# Side-chain swaps in a minibinder for an archaeal PilZ domain

The target was a PilZ domain-containing protein from the TACK group.

Target sequence: MTSNNDIDAAKNEIIIFNMGKGCVFDFPVEFYNRYLKGKIKLINPKILYRGEKISSLGRVRLFVDPEKASELKVWLAILLSENEKYFLTEIEMP

Starting binder: GFTIDEILKRLMEGDPDEIEKFFKTLKRIHEDLGPDDQEYPVEEIEELLEELKKSKDKKEQEEIKEELAFFLREYILELKKAMKEEIEKLNR

The two are predicted to dock like this:
Amino acid sequence: MTSNNDIDAAKNEIIIFNMGKGCVFDFPVEFYNRYLKGKIKLINPKILYRGEKISSLGRVRLFVDPEKASELKVWLAILLSENEKYFLTEIEMP
Amino acid sequence: GFTIDEILKRLMEGDPDEIEKFFKTLKRIHEDLGPDDQEYPVEEIEELLEELKKSKDKKEQEEIKEELAFFLREYILELKKAMKEEIEKLNR
């Protein structure tokens, strides 16, 4: 039993789609606005401007080149290591 | 889901070059955070990585990796504190 419903899962899950040419990072919009938007100099601004809001689900997607994806993963792992609200899920794409 | 300890455990099972790459990423994060007190164990980690690359004795390698994991964990925890402080400052 969980107090989380499908709305809470959508609000709390961070998804990384690993692809051969890079990664798609899929964030709840609240997470993106609080932790990423205009706050991380580590993330290359050119890569970030590809990330547009997915309006119907309240999500933001960033397509990130392989080298920068590795750096963002480390950033997220450090930030989320004690976080009880957000879940990080990695999915390998064919 | 990974804890810091799980991340480090998997890192230490891999190639020393991957350990060095992870450390260089931490240093880039550190640089992006701006000025701080510089109480981070950077020199210790660098020396241990050089020792690890030179070592040919498996027991010595494991001892070096245990020390590396200890110092990397401390570096990560301090960076996490600095990251949270910077985020809070920018959210005001």

All structures and binding outcomes here were computed rather than measured.

## The helical face around target Trp75

Trial 1 was I4V/R28E/I29V/N91W. Binder Ile4 packed on target Ser81 and Ile29 on Trp75, Arg28 formed a salt bridge with Glu71, and Asn91 hydrogen-bonded to Lys39 and the Arg34 backbone. The predicted complex was far looser than with the starting baseline. No reliable pose emerged. Placing an acid opposite target Glu71 may have contributed.

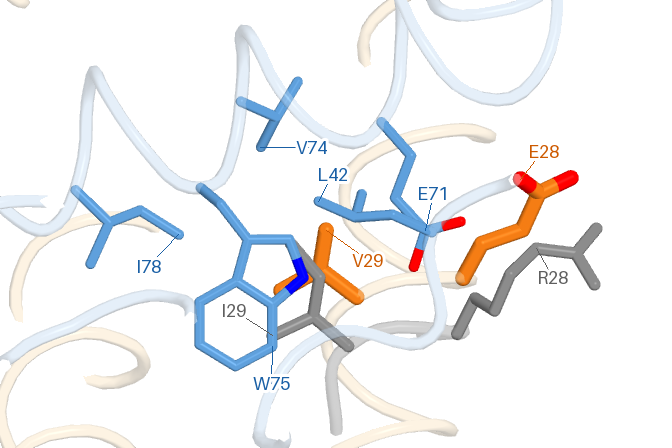
I29V and R28E near target Glu71 and Trp75, with old side chains gray, new ones orange and target residues blue. Throughout, dashed lines are the polar contacts of just the one model drawn; only those that persist from model to model count as bonds in the text.

Trial 2, I4P/R28N/D32E/M83F, revisited binder Ile4 and Arg28, adding Asp32, which lay against target Leu42, and Met83, against Trp75, Ile78 and Leu79. This variant was predicted to be a much weaker binder. Its placement was uncertain. Lost charge pairing, a helical proline and a rigid ring replacing flexible methionine were all plausible causes.

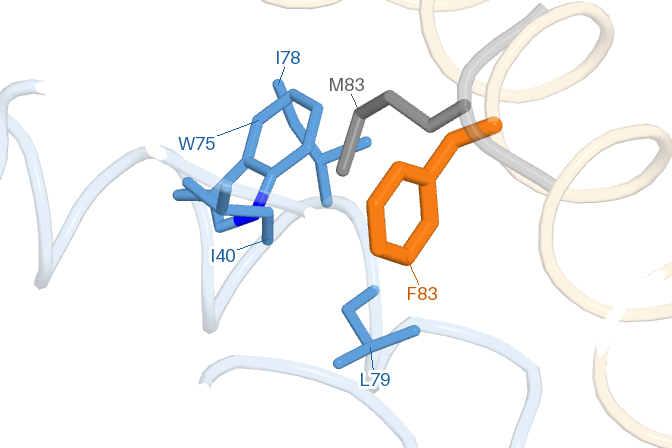
M83F beside target Trp75, Ile78 and Leu79.

Trial 3 combined K80Y/M83I. Besides binder Met83, it replaced Lys80, which packed on target Ile78, hydrogen-bonded to Ser81 and paired with Glu82. Predicted binding went down. The pose was unresolved, perhaps because tyrosine lacked lysine's charge or branched isoleucine fitted methionine's space poorly.

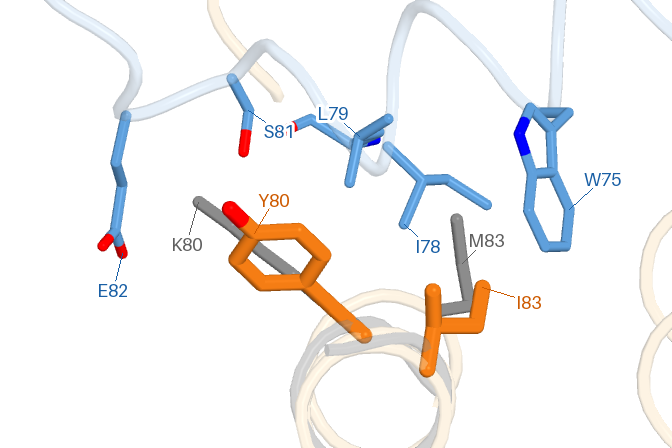
K80Y/M83I laid onto the baseline pose, near target Trp75, Ile78, Ser81 and Glu82.

Trial 4 was I4L/L26M/I29F/D32V. Binder Ile4, Ile29 and Asp32 met target Ser81, Trp75 and Leu42 respectively, while Leu26 grazed Val74 and Ile78. In short, binding was likely far worse. No dependable pose was found; phenylalanine may have crowded target Trp75.

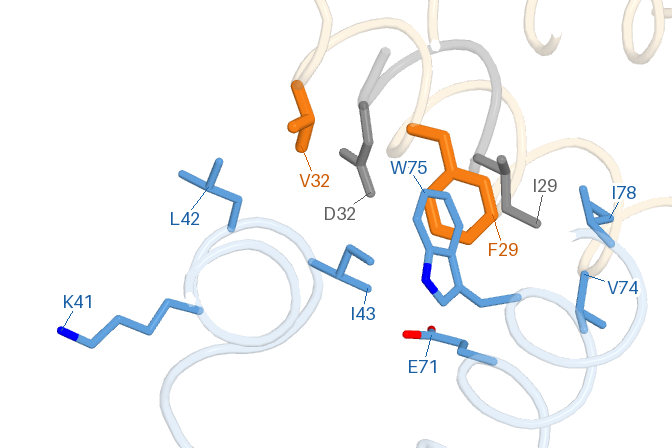
I29F and D32V near target Leu42 and Trp75.

Trial 5, K80V/L90E, replaced binder Lys80, at target Ile78, Ser81 and Glu82, and Leu90, which brushed Lys39. The complex was likely much looser than the baseline's. It had no convincing arrangement, possibly because valine offered neither lysine's reach nor its hydrogen bonds.

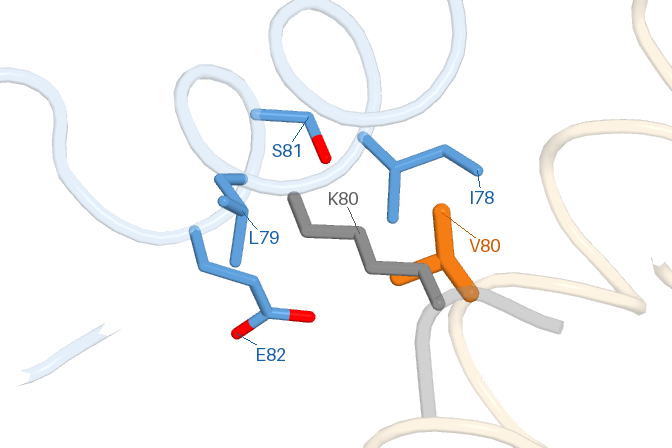
K80V near target Ile78, Ser81 and Glu82.

Trial 6 was F22L/L26A/R28E/I87D. Alongside binder Leu26 and the Arg28 salt bridge, it changed Phe22, on target Val74, and Ile87, on Tyr35 and Leu79. The variant was modelled as a far weaker binder. It could not be placed reliably. Smaller hydrophobes and two unfavorably located acids could each have hurt.

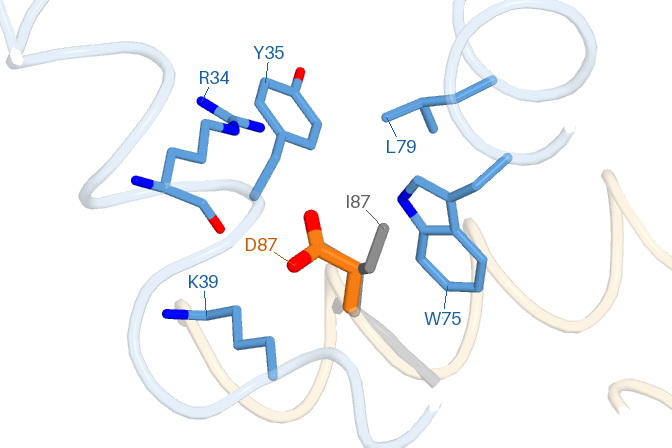
I87D laid onto the baseline pose, near target Tyr35 and Leu79.

## The edges at target Leu42 and Glu71

Trial 7 paired D32S/P35V. Binder Asp32 rested on target Leu42, and Pro35, in a loop, had no consistent contact. Predicted binding went up, and this became the baseline. Ser32 lightly touched target residues Lys41 through Pro45, while Val35 stayed clear. Binder Thr3 gained packing on target Glu82, and Glu88 a salt bridge with Arg34. Removing a charge beside leucine may have helped, though the loop swap could also have mattered.

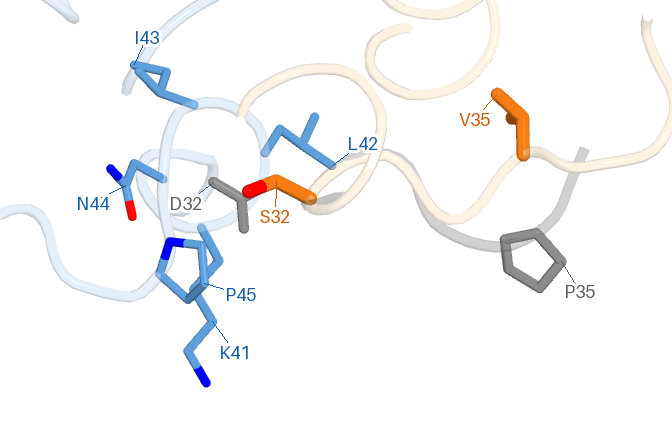
D32S/P35V with target Lys41 through Pro45.

Trial 8 was E86W/N91A. Binder Glu86 packed on target Leu42, and Asn91 hydrogen-bonded to Arg34 and Lys39. The forecast was much worse binding. Trp86 only skimmed target Lys39 and Leu42, and Ala91 made no lasting contact. Binder Ile29 gained target Val74, but the new Thr3 and Glu88 contacts vanished. The added bulk apparently did not repay the lost polar bonds.

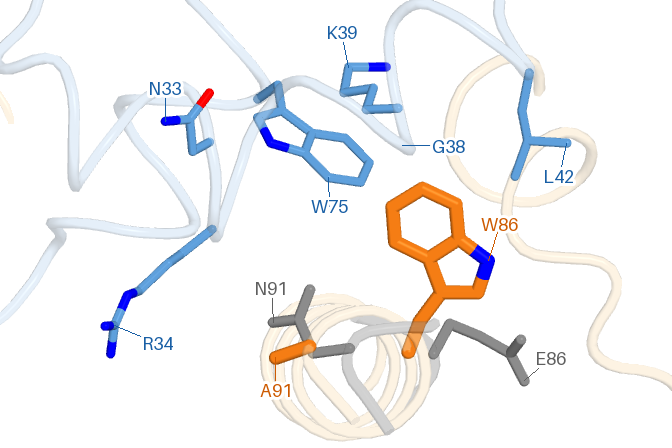
E86W/N91A near target Arg34, Lys39 and Leu42.

Trial 9 was T25A/F71Y. Binder Thr25 packed on target Glu71 and Val74, whereas binder Phe71 had no regular partner. The complex was likely tighter, so both swaps joined the baseline. Ala25 kept both contacts, Tyr71 stayed off the target, and binder Gly1 gained a backbone hydrogen bond with target Asn83. Small, helix-favoring alanine may have suited this close approach, but its effect was not isolated.

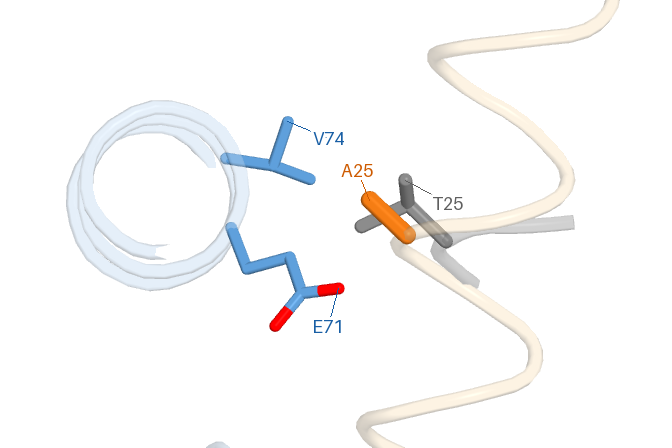
T25A against target Glu71 and Val74.

## The binder's second and fourth helices

Trial 10 was A25V/E86G/I87V/E88D. Binder Ala25 met target Glu71 and Val74, Glu86 met Leu42, Ile87 now lay on Tyr35, Lys39 and Trp75, and Glu88 grazed Arg34. This was a much weaker predicted binder than the baseline. No trustworthy pose remained. All four replacements favor helices less, which may have unsettled the binding face.

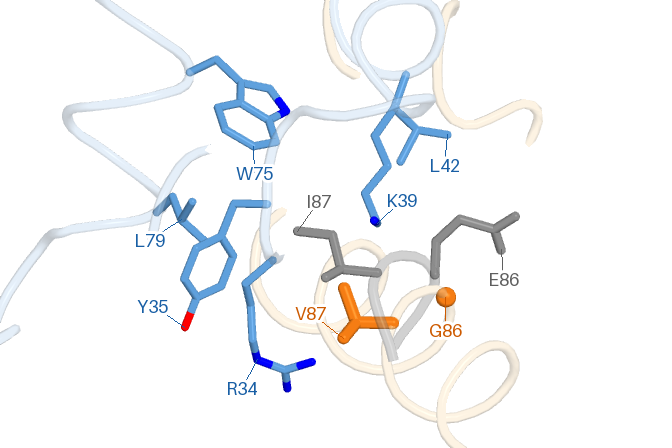
I87V and E86G laid onto the baseline pose, near target Tyr35, Lys39, Leu42 and Trp75.

Trial 11 was I4L/I29L/L33I/I76F. Binder Ile29 and Ile76 packed on target Trp75 and Ile78 respectively, while Ile4 brushed Ser81 and Glu82, and Leu33 brushed Leu42. Computed binding fell sharply. The pose was undefined. Every position stayed hydrophobic, suggesting that shape mattered too.

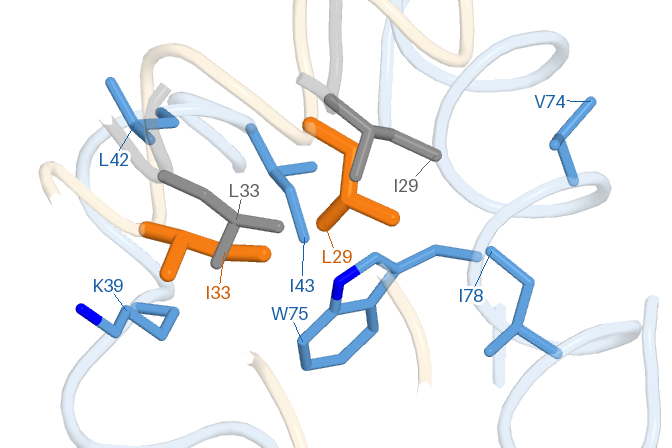
I29L and L33I near target Leu42 and Trp75.

Trial 12 was K80I/I87W. Binder Lys80 packed on target Ile78 and hydrogen-bonded to Ser81, including its backbone; Ile87 sat on Tyr35, Lys39 and Trp75. In brief, binding was likely far worse. The binder moved, with Ile80 on target Phe17, Met19 and Met93, and Trp87 on Gly22, Arg50, Phe63 and Val64. Lost hydrogen bonds and added bulk probably disfavored the original site.

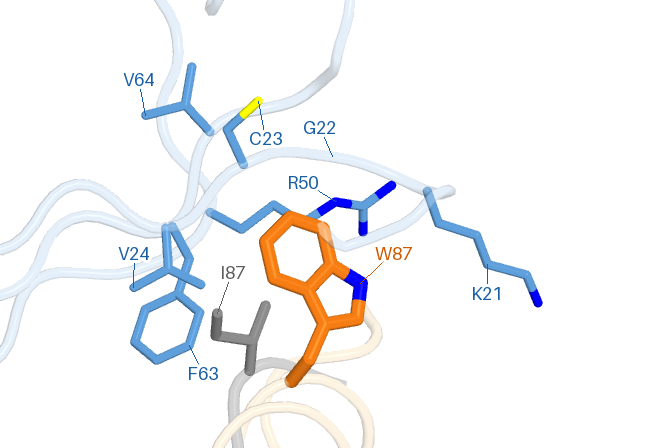
I87W, with the old binder laid onto the new pose, near target Gly22, Arg50, Phe63 and Val64.

## The amino terminus and flanking contacts

Trial 13 was F2P/E18S/K84I/K89R. Binder Phe2 made a backbone hydrogen bond with target Glu82, Lys84 grazed Leu79, and Glu18 and Lys89 had no stable contacts. The complex was predicted to be tighter, and all four swaps entered the baseline. Their positions kept the same contacts. Binder Gly1 gained a backbone bond with target Glu82, while Leu90 lost its packing on Leu42. Proline may have stiffened the terminus usefully, though no swap could be credited alone.

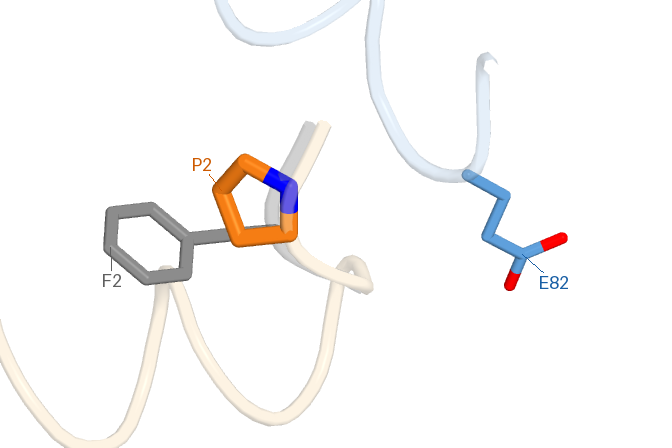
F2P beside target Glu82.

Trial 14 was I7V/E86S. Binder Ile7 packed on target Ala77, and Glu86 on Leu42. The variant was expected to be a weaker binder. Ser86 retained its contact, and binder Ile29 and Leu90 picked up target Val74 and Leu42 respectively. Val7, however, lost Ala77, perhaps being too short to reach it.

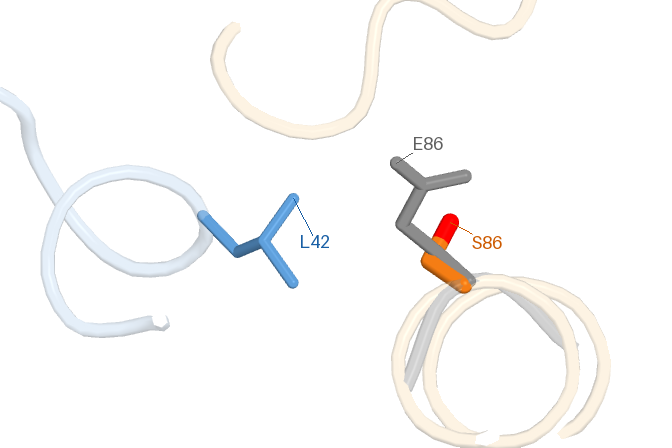
E86S beside target Leu42.

Trial 15 was L26E/I87A. Binder Leu26 now packed on target Ile78, and Ile87 on Tyr35, Lys39 and Trp75. Modelled binding dropped steeply. No credible pose formed, plausibly because one swap put charge against a hydrophobe and the other left a cavity.

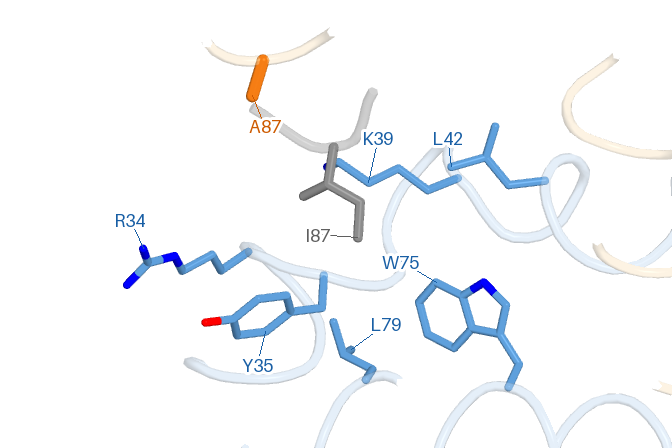
I87A laid onto the baseline pose, near target Tyr35, Lys39 and Trp75.

Trial 16 was T3R/I29L. Binder Thr3 packed on target Glu82, and Ile29 on Trp75. The upshot was likely worse binding. Both replacements kept those partners, and Arg3 showed no salt bridge. The contacts did not explain the decline.

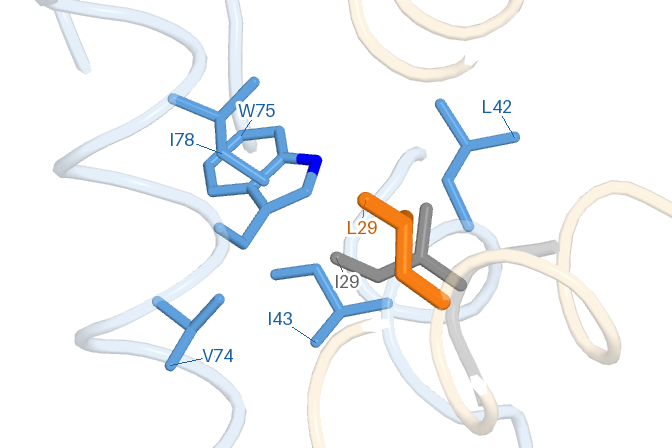
I29L beside target Val74, Trp75 and Ile78.

## What the target wants

The best design came from trial 13 and carried F2P/E18S/T25A/D32S/P35V/F71Y/K84I/K89R. It had a confidently modelled interface and was predicted to bind far better than the start.

Final binder: GPTIDEILKRLMEGDPDSIEKFFKALKRIHESLGVDDQEYPVEEIEELLEELKKSKDKKEQEEIKEELAFYLREYILELKKAMIEEIERLNR

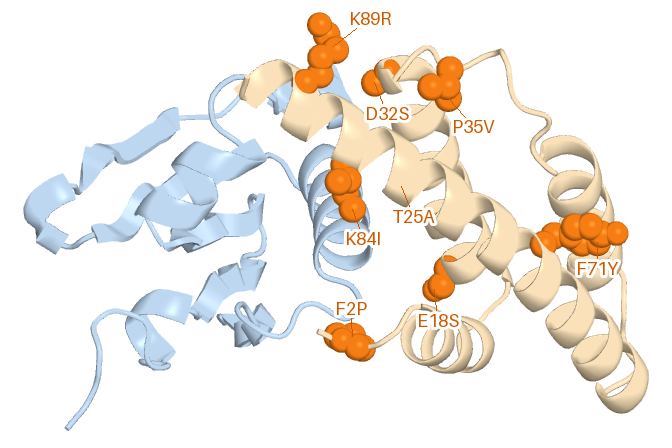
The final complex, with the target pale blue, the binder pale orange and side chains differing from the start as orange spheres.

The predictions favored close-fitting hydrophobes over target Val74, Trp75, Ala77, Ile78 and Leu79, supplied by binder Ile7, Phe22, Leu26, Ile29, Ile76 and Met83, with Ile87 extending to target Tyr35 and Lys39. Around them, they favored polar partners: binder Arg28 for target Glu71, Lys80 for Ser81, Asn91 for Arg34 and Lys39, and the amino-terminal backbone for Leu80, Glu82 and Asn83. Small residues suited binder positions 25 and 32, with Glu86 retained beside target Leu42.

Because swaps always came in groups, single-position preferences remained inferences. The predictions argued against acids facing the hydrophobic patch or target Glu71, against new bulky aromatics in the interface, and against replacing binder Arg28, Lys80, Met83 or Ile87.